User: The target is a Nudix hydrolase domain-containing protein from Deinococcus. The site mixes proline-rich loops, nonpolar strand residues and scattered polar groups. How can an antibody Fv cover the greasy parts without leaving the polar ones buried and unpaired?

Target sequence: MGDSIFCVRAVILCLRDGHLLVNAEQGVNFLYLPGGAIKSGEATPESAAREWTEETGLPAGPLRLAGVVENFFPHSGRQWHEIGFYYRMAAPPELPPTPFTVNDNPNVTCLWLPLAEVRKRRVVPLPVRDLLEGPGGSVRHIVNRA

Starting Fv: VH: QVQLQESGPGLVKPSETLSLTCTVSGFSVSGSAWHWVRQAPGKGLEWLGVIYDDILIAYNTPFTSRLTISVDTSKNQFSLKLSSVTAADTAVYYCARTQSGDGLHWGQGTLVTVSS VL: EIVLTQSPDFQSVTPKEKVTITCRASQSVGKFLHWYQQKPDQSPKLLIKHASTLQSGIPSRFSGSGSGTDFTLTINSLEAEDAATYYCQQSESLPWTFGQGTKLEIK

The predicted pose of the binder on its target:
């Protein structure tokens, strides 16, 4: 029985006019999404909304579960098993429609990535690209072994 | 602290190309949104365009045929080229960065005069 | 493209008085309207973002209000150092646009 680090995350796929909100960070060679680890006793849509508000200062809009990703990957000499819950959300009108910074953090720029670009860019975790296709009527379950 | 320094020739002949560079210190030119804005003498501010890596490039409508904004990551710079200039293109040119939400943090500006 | 029209173009004001500058957009910009101050031979400086959020280091005598198409910058109790040109700017859509400016002078 191997030791692995287990975590559960809640993540928001914020969408506006065929664009996905992503974070770009100084010194980082990939794009990532708003979200974070759940707290004990917290349902994943509650965690998604809380992380969203902490990061943007705005209340979350209606959340719709798009999928669950089980992600097995090595990191820092340990094996990780991450279960991520991914929620679609229409962009609140208060979000700037052009690139912007949040929380007075000059090192992170939020930007709107065309959905056609998601597969061409390193948006992590990579299975996210499979959650953005189709009409969105069913919940996807993806297992990713890196 | 982020510093923006405009550079380029102060005098450009009519019909030639105006070429300016903004050198960025303290931040990587990659991973930020960069703008050019100009101000003709005694006149108001005119937004020219924005670049964010190869993801977003947009120009103000009157300039779409003459303006090119680009990034050089190896020199940590971004640049402006404005072709076929006339006296109407005489202005102080500012480079700027998106900061404080979608507000702008401005360079010092450089005057470019278009004259024979 | 969104045209921003400021009023007045110019105003000469006695110190300690209240100053009001307006900005009208040709179509709604929601709250994506910003105010800049530009002193002679200087770069513009952000005063207020998103119609009403005062930026750090800006004196509390500055305030902003409005949404949609009609916006106001207010300076309560004008100081001599406030002599400058003030611009509104919208970020609702590309291309970004500025108002024509309002120049304030001290009597």
């Amino acid at each position: 029985m191997g030791d692995s680090i287990f975590c559960v995350r809640a993540v928001i796929l914020c969408l506006r006019d065929g664009h996905l909100l992503v974070n770009a960070e100084q010194g980082v060679n990939f794009l990532y999404l708003p979200g974070g680890a759940i707290k004990s006793g917290e349902a994943t849509p509650e965690s998604a909304a809380r992380e969203w508000t902490e990061e943007t200062g705005l209340p979350a809009g209606p959340l719709r579960l798009a999928g669950v990703v089980e992600n097995f990957f090595p990191h820092s000499g340990r094996q990780w098993h991450e279960i991520g819950f991914y929620y679609r959300m229409a962009a609140p009108p208060e979000l700037p429609p052009t690139p912007f910074t949040v929380n007075d953090n000059p090192n992170v720029t939020c930007l709107w990535l065309p959905l056609a670009e998601v597969r061409k860019r390193r948006v992590v975790p990579l299975p996210v690209r499979d959650l953005l296709e189709g009409p969105g009527g069913s919940v996807r379950h993806i297992v990713n072994r890196a | 602290q982020v510093q923006l320094q405009e550079s380029g020739p102060g005098l450009v002949k009519p019909s030639e190309t105006l070429s300016l560079t903004c050198t960025v210190s303290g931040f990587s030119v990659s991973g930020s949104a960069w703008h050019w804005v100009r101000q003709a003498p005694g006149k108001g501010l005119e937004w020219l365009g924005v670049i964010y890596d190869d993801i977003l490039i947009a120009y103000n409508t009157p300039f779409t045929s003459r303006l090119t904004i680009s990034v050089d990551t190896s020199k940590n710079q971004f640049s402006l080229k404005l072709s076929s200039v006339t006296a109407a293109d005489t202005a102080v040119y500012y480079c700027a960065r998106t900061q404080s939400g979608d507000g702008l943090h401005w360079g010092q500006g450089t005057l470019v005069t278009v004259s024979s | 493209e969104i045209v921003l029209t400021q009023s007045p173009d110019f105003q000469s004001v006695t110190p300690k008085e209240k100053v009001t500058i307006t900005c009208r957009a040709s179509q709604s910009v929601g709250k994506f309207l910003h105010w800049y101050q530009q002193k002679p031979d200087q770069s513009p400086k952000l005063l207020i973002k998103h119609a009403s959020t005062l930026q750090s280091g800006i004196p509390s005598r500055f305030s902003g209000s409005g949404s949609g198409t009609d916006f106001t910058l207010t300076i309560n109790s004008l100081e001599a150092e406030d002599a400058a040109t003030y611009y509104c700017q919208q970020s609702e859509s590309l291309p970004w646009t500025f108002g024509q400016g309002t120049k304030l002078e001290i009597k």

Expert: That depends on both the size and the polarity of its side chains. The complexes here are modelled, and every binding outcome is a prediction drawn from them, not a measurement. H: and L: mark the binder's heavy and light chains, each numbered sequentially, and target residues have no prefix. Each design is compared with the reference, the best so far, beginning with the starting Fv.

User: Does F to H at position H:27 strengthen the binder's hold on the target?

Expert: No, predicted binding gets weaker. In CDR-H1, H:F27 rests against target Q26 and P106. The histidine design has no reliable pose, but a smaller, more polar ring plausibly makes a poorer partner for proline.

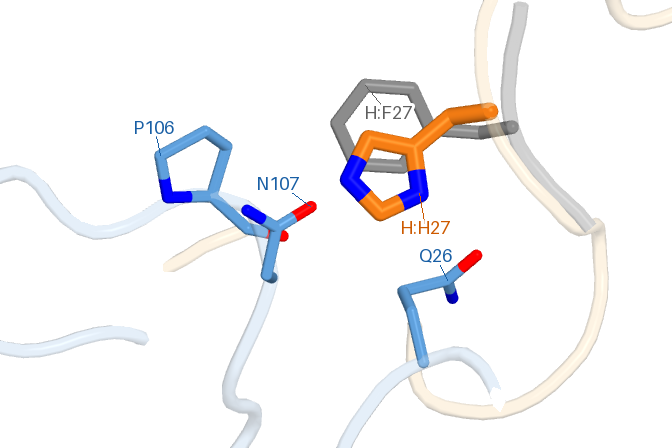
F to H at position H:27, with the old side chain gray, the new one orange, and target Q26, P106 and N107 blue. Dashes in these pictures mark polar contacts in a single prediction; the discussion ignores those that don't recur across predictions.

User: Predict the outcome of Y to R at position H:52 on complex formation.

Expert: Complex formation is predicted to be disfavoured. H:Y52 in CDR-H2 lies against target P99, T109 and L111. Arginine's contacts are uncertain, though bringing a charge onto this largely nonpolar patch is probably costly.

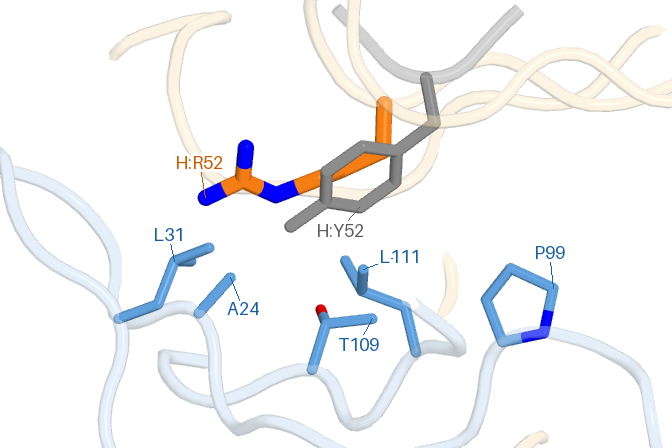
Y to R at position H:52, near target P99, T109 and L111.

User: Briefly: I to Q at position H:55 and binding?

Expert: It is predicted to impair it. H:I55, also in CDR-H2, nestles against target L111, L113 and R121. The glutamine design cannot be placed with confidence; its amide would likely give up water without finding hydrogen-bond partners on the leucine side chains.

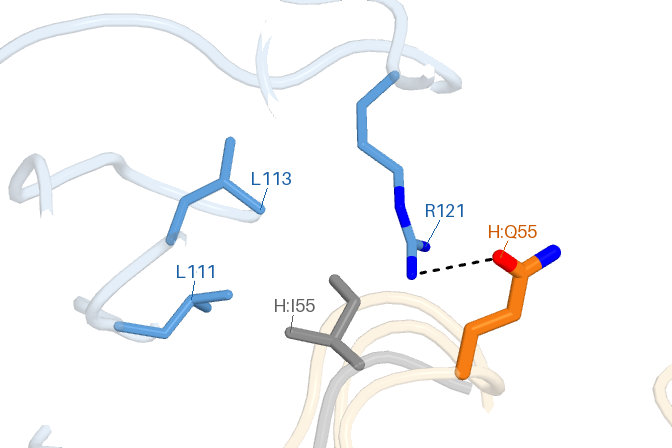
I to Q at position H:55, beside target L111, L113 and R121.

User: Determine whether binding rises after F to W at position L:32.

Expert: No, predicted binding falls. L:F32 in CDR-L1 lies along target E94, L95, P96 and P97. Aromatic rings generally suit prolines, so the trouble may be tryptophan's larger shape, although no dependable pose confirms this.

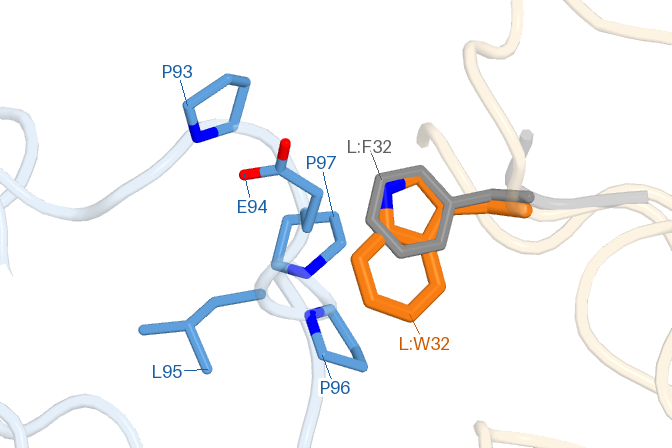
F to W at position L:32, along target P93 through P97.

User: Does S to G at position L:91 strengthen the hold?

Expert: No, binding is expected to weaken. L:S91 in CDR-L3 only grazes target P97 and T98, and the glycine design's placement is unsure, so contacts do not explain the loss. Glycine may make the loop too flexible.

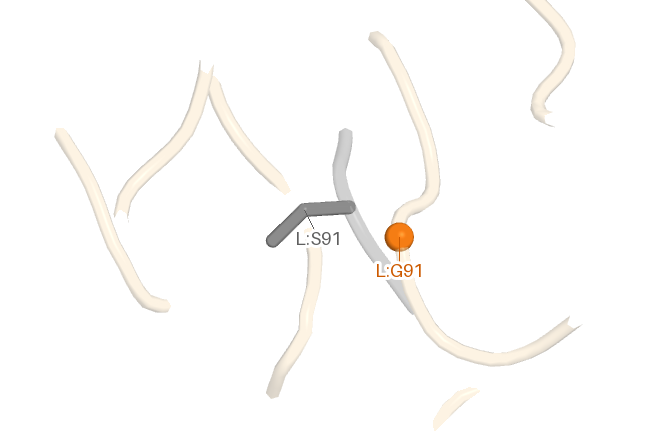
S to G at position L:91, with no target residue close enough to be drawn.

User: Predict how W to Y at position L:96 affects complex formation.

Expert: Complex formation is predicted to be strongly favoured, and this design becomes the reference. L:W96 in CDR-L3 sits against target T98. Tyrosine keeps that packing and adds a hydrogen bond to T98, suggesting that a ring tipped with a hydroxyl suits threonine's mixed character. Elsewhere, H:D54 gains a backbone hydrogen bond to target R121, which may also contribute.

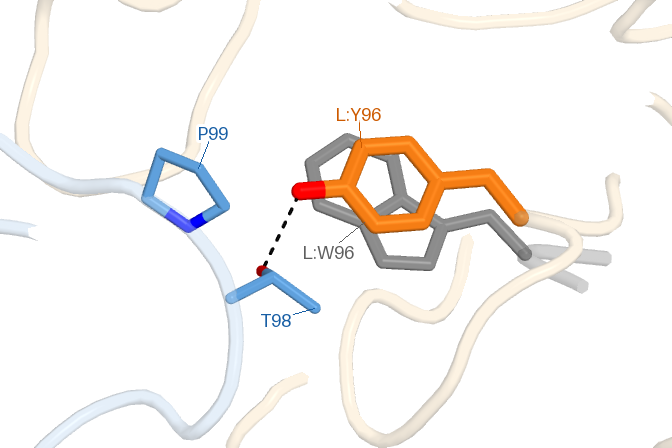
W to Y at position L:96, beside target T98 and P99.

User: Briefly: A to W at position H:33 and binding?

Expert: It greatly impairs predicted binding relative to the new reference. The methyl group of H:A33, in CDR-H1, meets target P99. No trustworthy pose emerges with tryptophan, which probably needs more room than this spot offers.

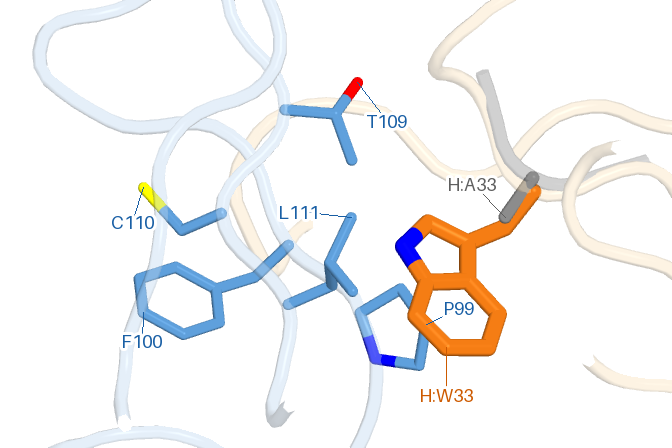
A to W at position H:33, near target P99, F100, T109 and L111.

User: Determine whether binding rises after D to Y at position H:102.

Expert: No, it falls steeply in the prediction. H:D102 in CDR-H3 leans on target P96, while tyrosine's position is unresolved. The aspartate has no salt bridge with the target to lose, so added bulk or a changed loop shape may be responsible.

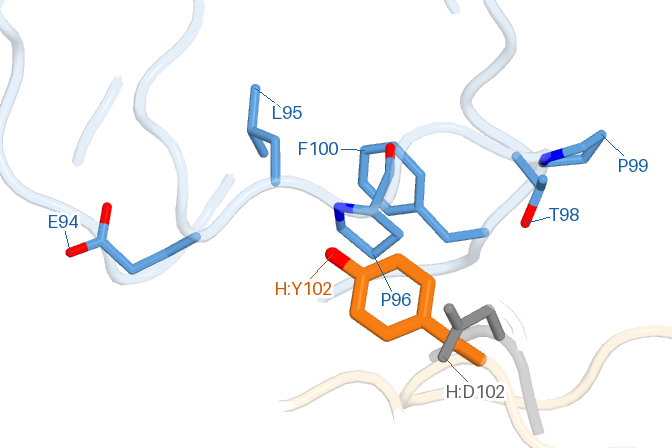
D to Y at position H:102, near target L95, P96 and T98.

User: Does F to I at position H:27 tighten the binder's grip?

Expert: No, computed binding gets much weaker. Whether isoleucine still reaches target Q26 and P106 is unclear, as the design has no reliable pose. With histidine also falling short, the position seems to need a side chain that is both flat and nonpolar.

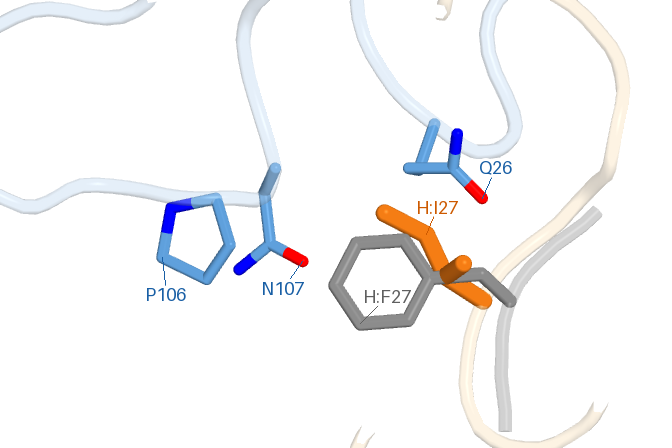
F to I at position H:27, beside target Q26, P106 and N107.

User: Predict the effect of G to L at position H:101 on complex formation.

Expert: It is predicted to be strongly disfavoured. H:G101 in CDR-H3 hydrogen-bonds through its backbone to target T101, including a backbone-to-backbone pairing. The leucine design's geometry is uncertain, but a side chain here could obstruct that close approach or strain the loop.

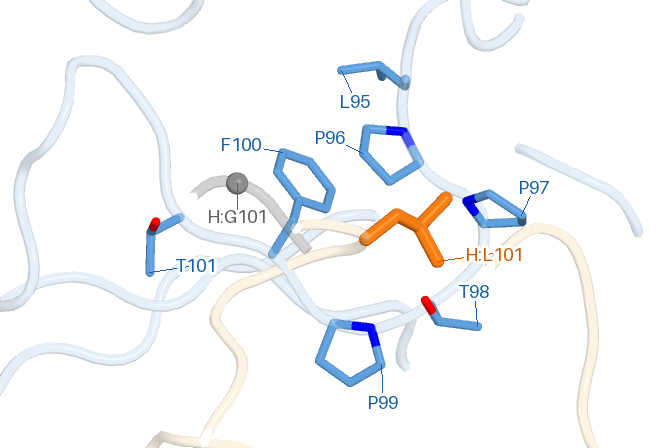
G to L at position H:101, along target L95 through T101.

User: Briefly: A to Y at position H:33 and binding?

Expert: It is expected to impair it severely. Alanine's contact with target P99 gives way to a complex that cannot be modelled confidently. Tyrosine fares like tryptophan, supporting the idea that large rings do not fit here.

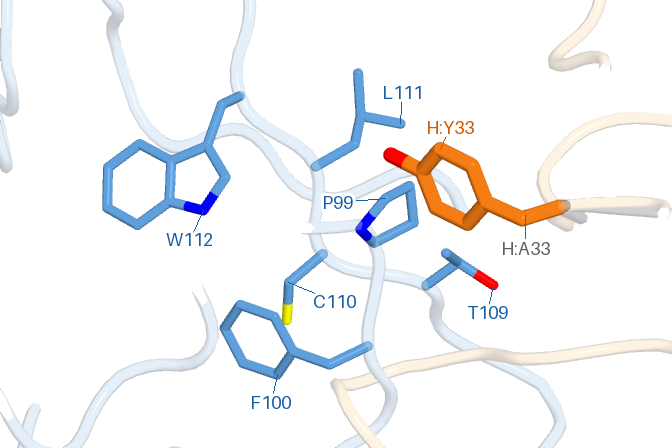
A to Y at position H:33, near target P99, F100, T109 and L111.

User: Determine whether binding rises after Y to R at position L:96.

Expert: No, predicted binding drops sharply. L:Y96 both touches and hydrogen-bonds to target T98, and arginine yields no dependable arrangement. It can donate hydrogen bonds, but a flexible, charged chain is probably a poor substitute for the ring.

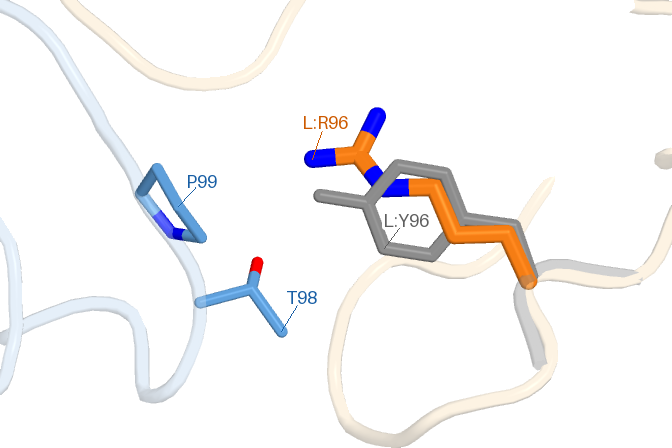
Y to R at position L:96, beside target T98 and P99.

User: Does S to L at position H:100 strengthen the hold on the target?

Expert: No, modelled binding becomes far weaker. H:S100 in CDR-H3 merely brushes target T101, and leucine's contacts are unknown. So faint a contact does not account for the loss, though crowding beside H:G101 is one possibility.

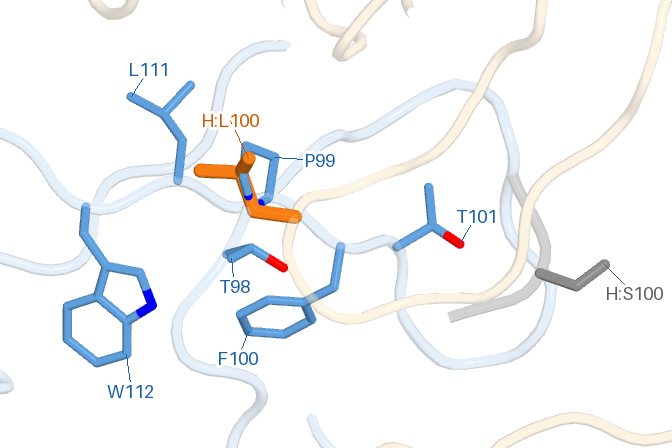
S to L at position H:100, near target P99, F100 and T101.

User: Predict what L to R at position L:94 does to complex formation.

Expert: Complex formation is predicted to be heavily disfavoured. L:L94 in CDR-L3 presses against target T98, as L:Y96 does. The arginine design lacks a convincing pose; it may replace nonpolar cover with an unpaired charge.

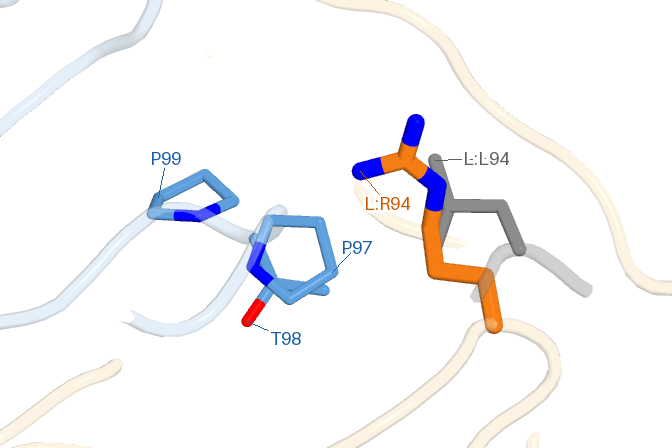
L to R at position L:94, beside target P97, T98 and P99.

User: Briefly: Y to L at position H:52 and binding?

Expert: It greatly improves predicted binding, and this design becomes the reference. In the preceding reference, H:Y52 contacts target A24, T109 and L111; leucine keeps T109 and L111. Given arginine's result, a compact nonpolar side chain seems to suit these strands. Meanwhile, the hydrogen bonds to target Q26 from H:S32 and the backbones of H:S28 and H:S30 disappear, and H:S28 rests against Q26 instead. The contacts alone therefore do not explain so large a gain.

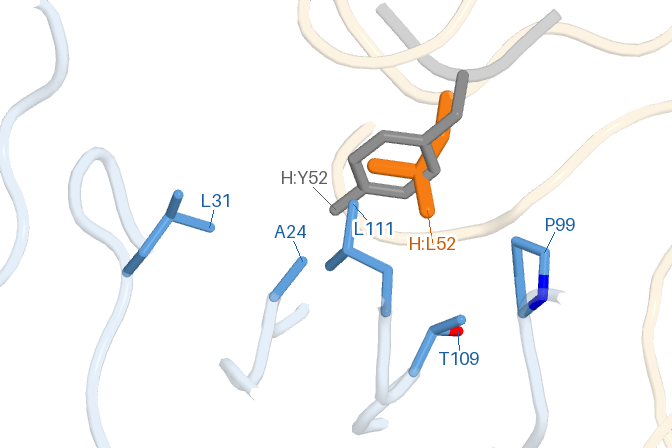
Y to L at position H:52, near target A24, T109 and L111.

User: Which design is best overall?

Expert: The one carrying W to Y at position L:96 and Y to L at position H:52. It is predicted to bind far better than the start, and its interface is modelled with confidence.

Its sequence: VH: QVQLQESGPGLVKPSETLSLTCTVSGFSVSGSAWHWVRQAPGKGLEWLGVILDDILIAYNTPFTSRLTISVDTSKNQFSLKLSSVTAADTAVYYCARTQSGDGLHWGQGTLVTVSS VL: EIVLTQSPDFQSVTPKEKVTITCRASQSVGKFLHWYQQKPDQSPKLLIKHASTLQSGIPSRFSGSGSGTDFTLTINSLEAEDAATYYCQQSESLPYTFGQGTKLEIK

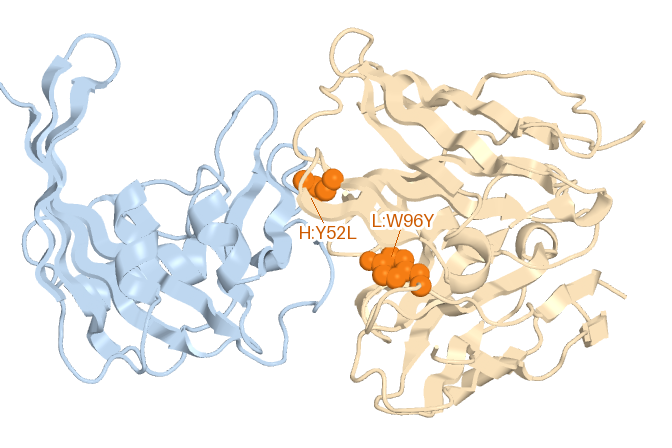
The whole final complex, with the target pale blue, the binder pale orange, and the side chains that differ from the start as orange spheres.

User: What does this target want from a binder?

Expert: Along the target's proline-rich loop, the predictions favour closely sized side chains: phenylalanine at L:32 against E94 through P97, leucine at L:94 and a hydrogen-bonding tyrosine at L:96 against T98, a small alanine at H:33 against P99, and glycine at H:101 for backbone pairing with T101. Around target L111 they favour aliphatic residues, H:L52 and H:I55, and at P106 the nonpolar ring of H:F27.

Polar links complete the modelled interface, including the backbone of L:S91 to target T98, a salt bridge from H:D54 to target R121, and H:R97 to the backbone of target P106, although no edit tests those two charged binder residues.

The predictions argue against arginine at H:52, L:94 or L:96, polar replacements at H:27 or H:55, isoleucine at H:27, glycine at L:91, and extra bulk at H:33, L:32 or H:100 through H:102.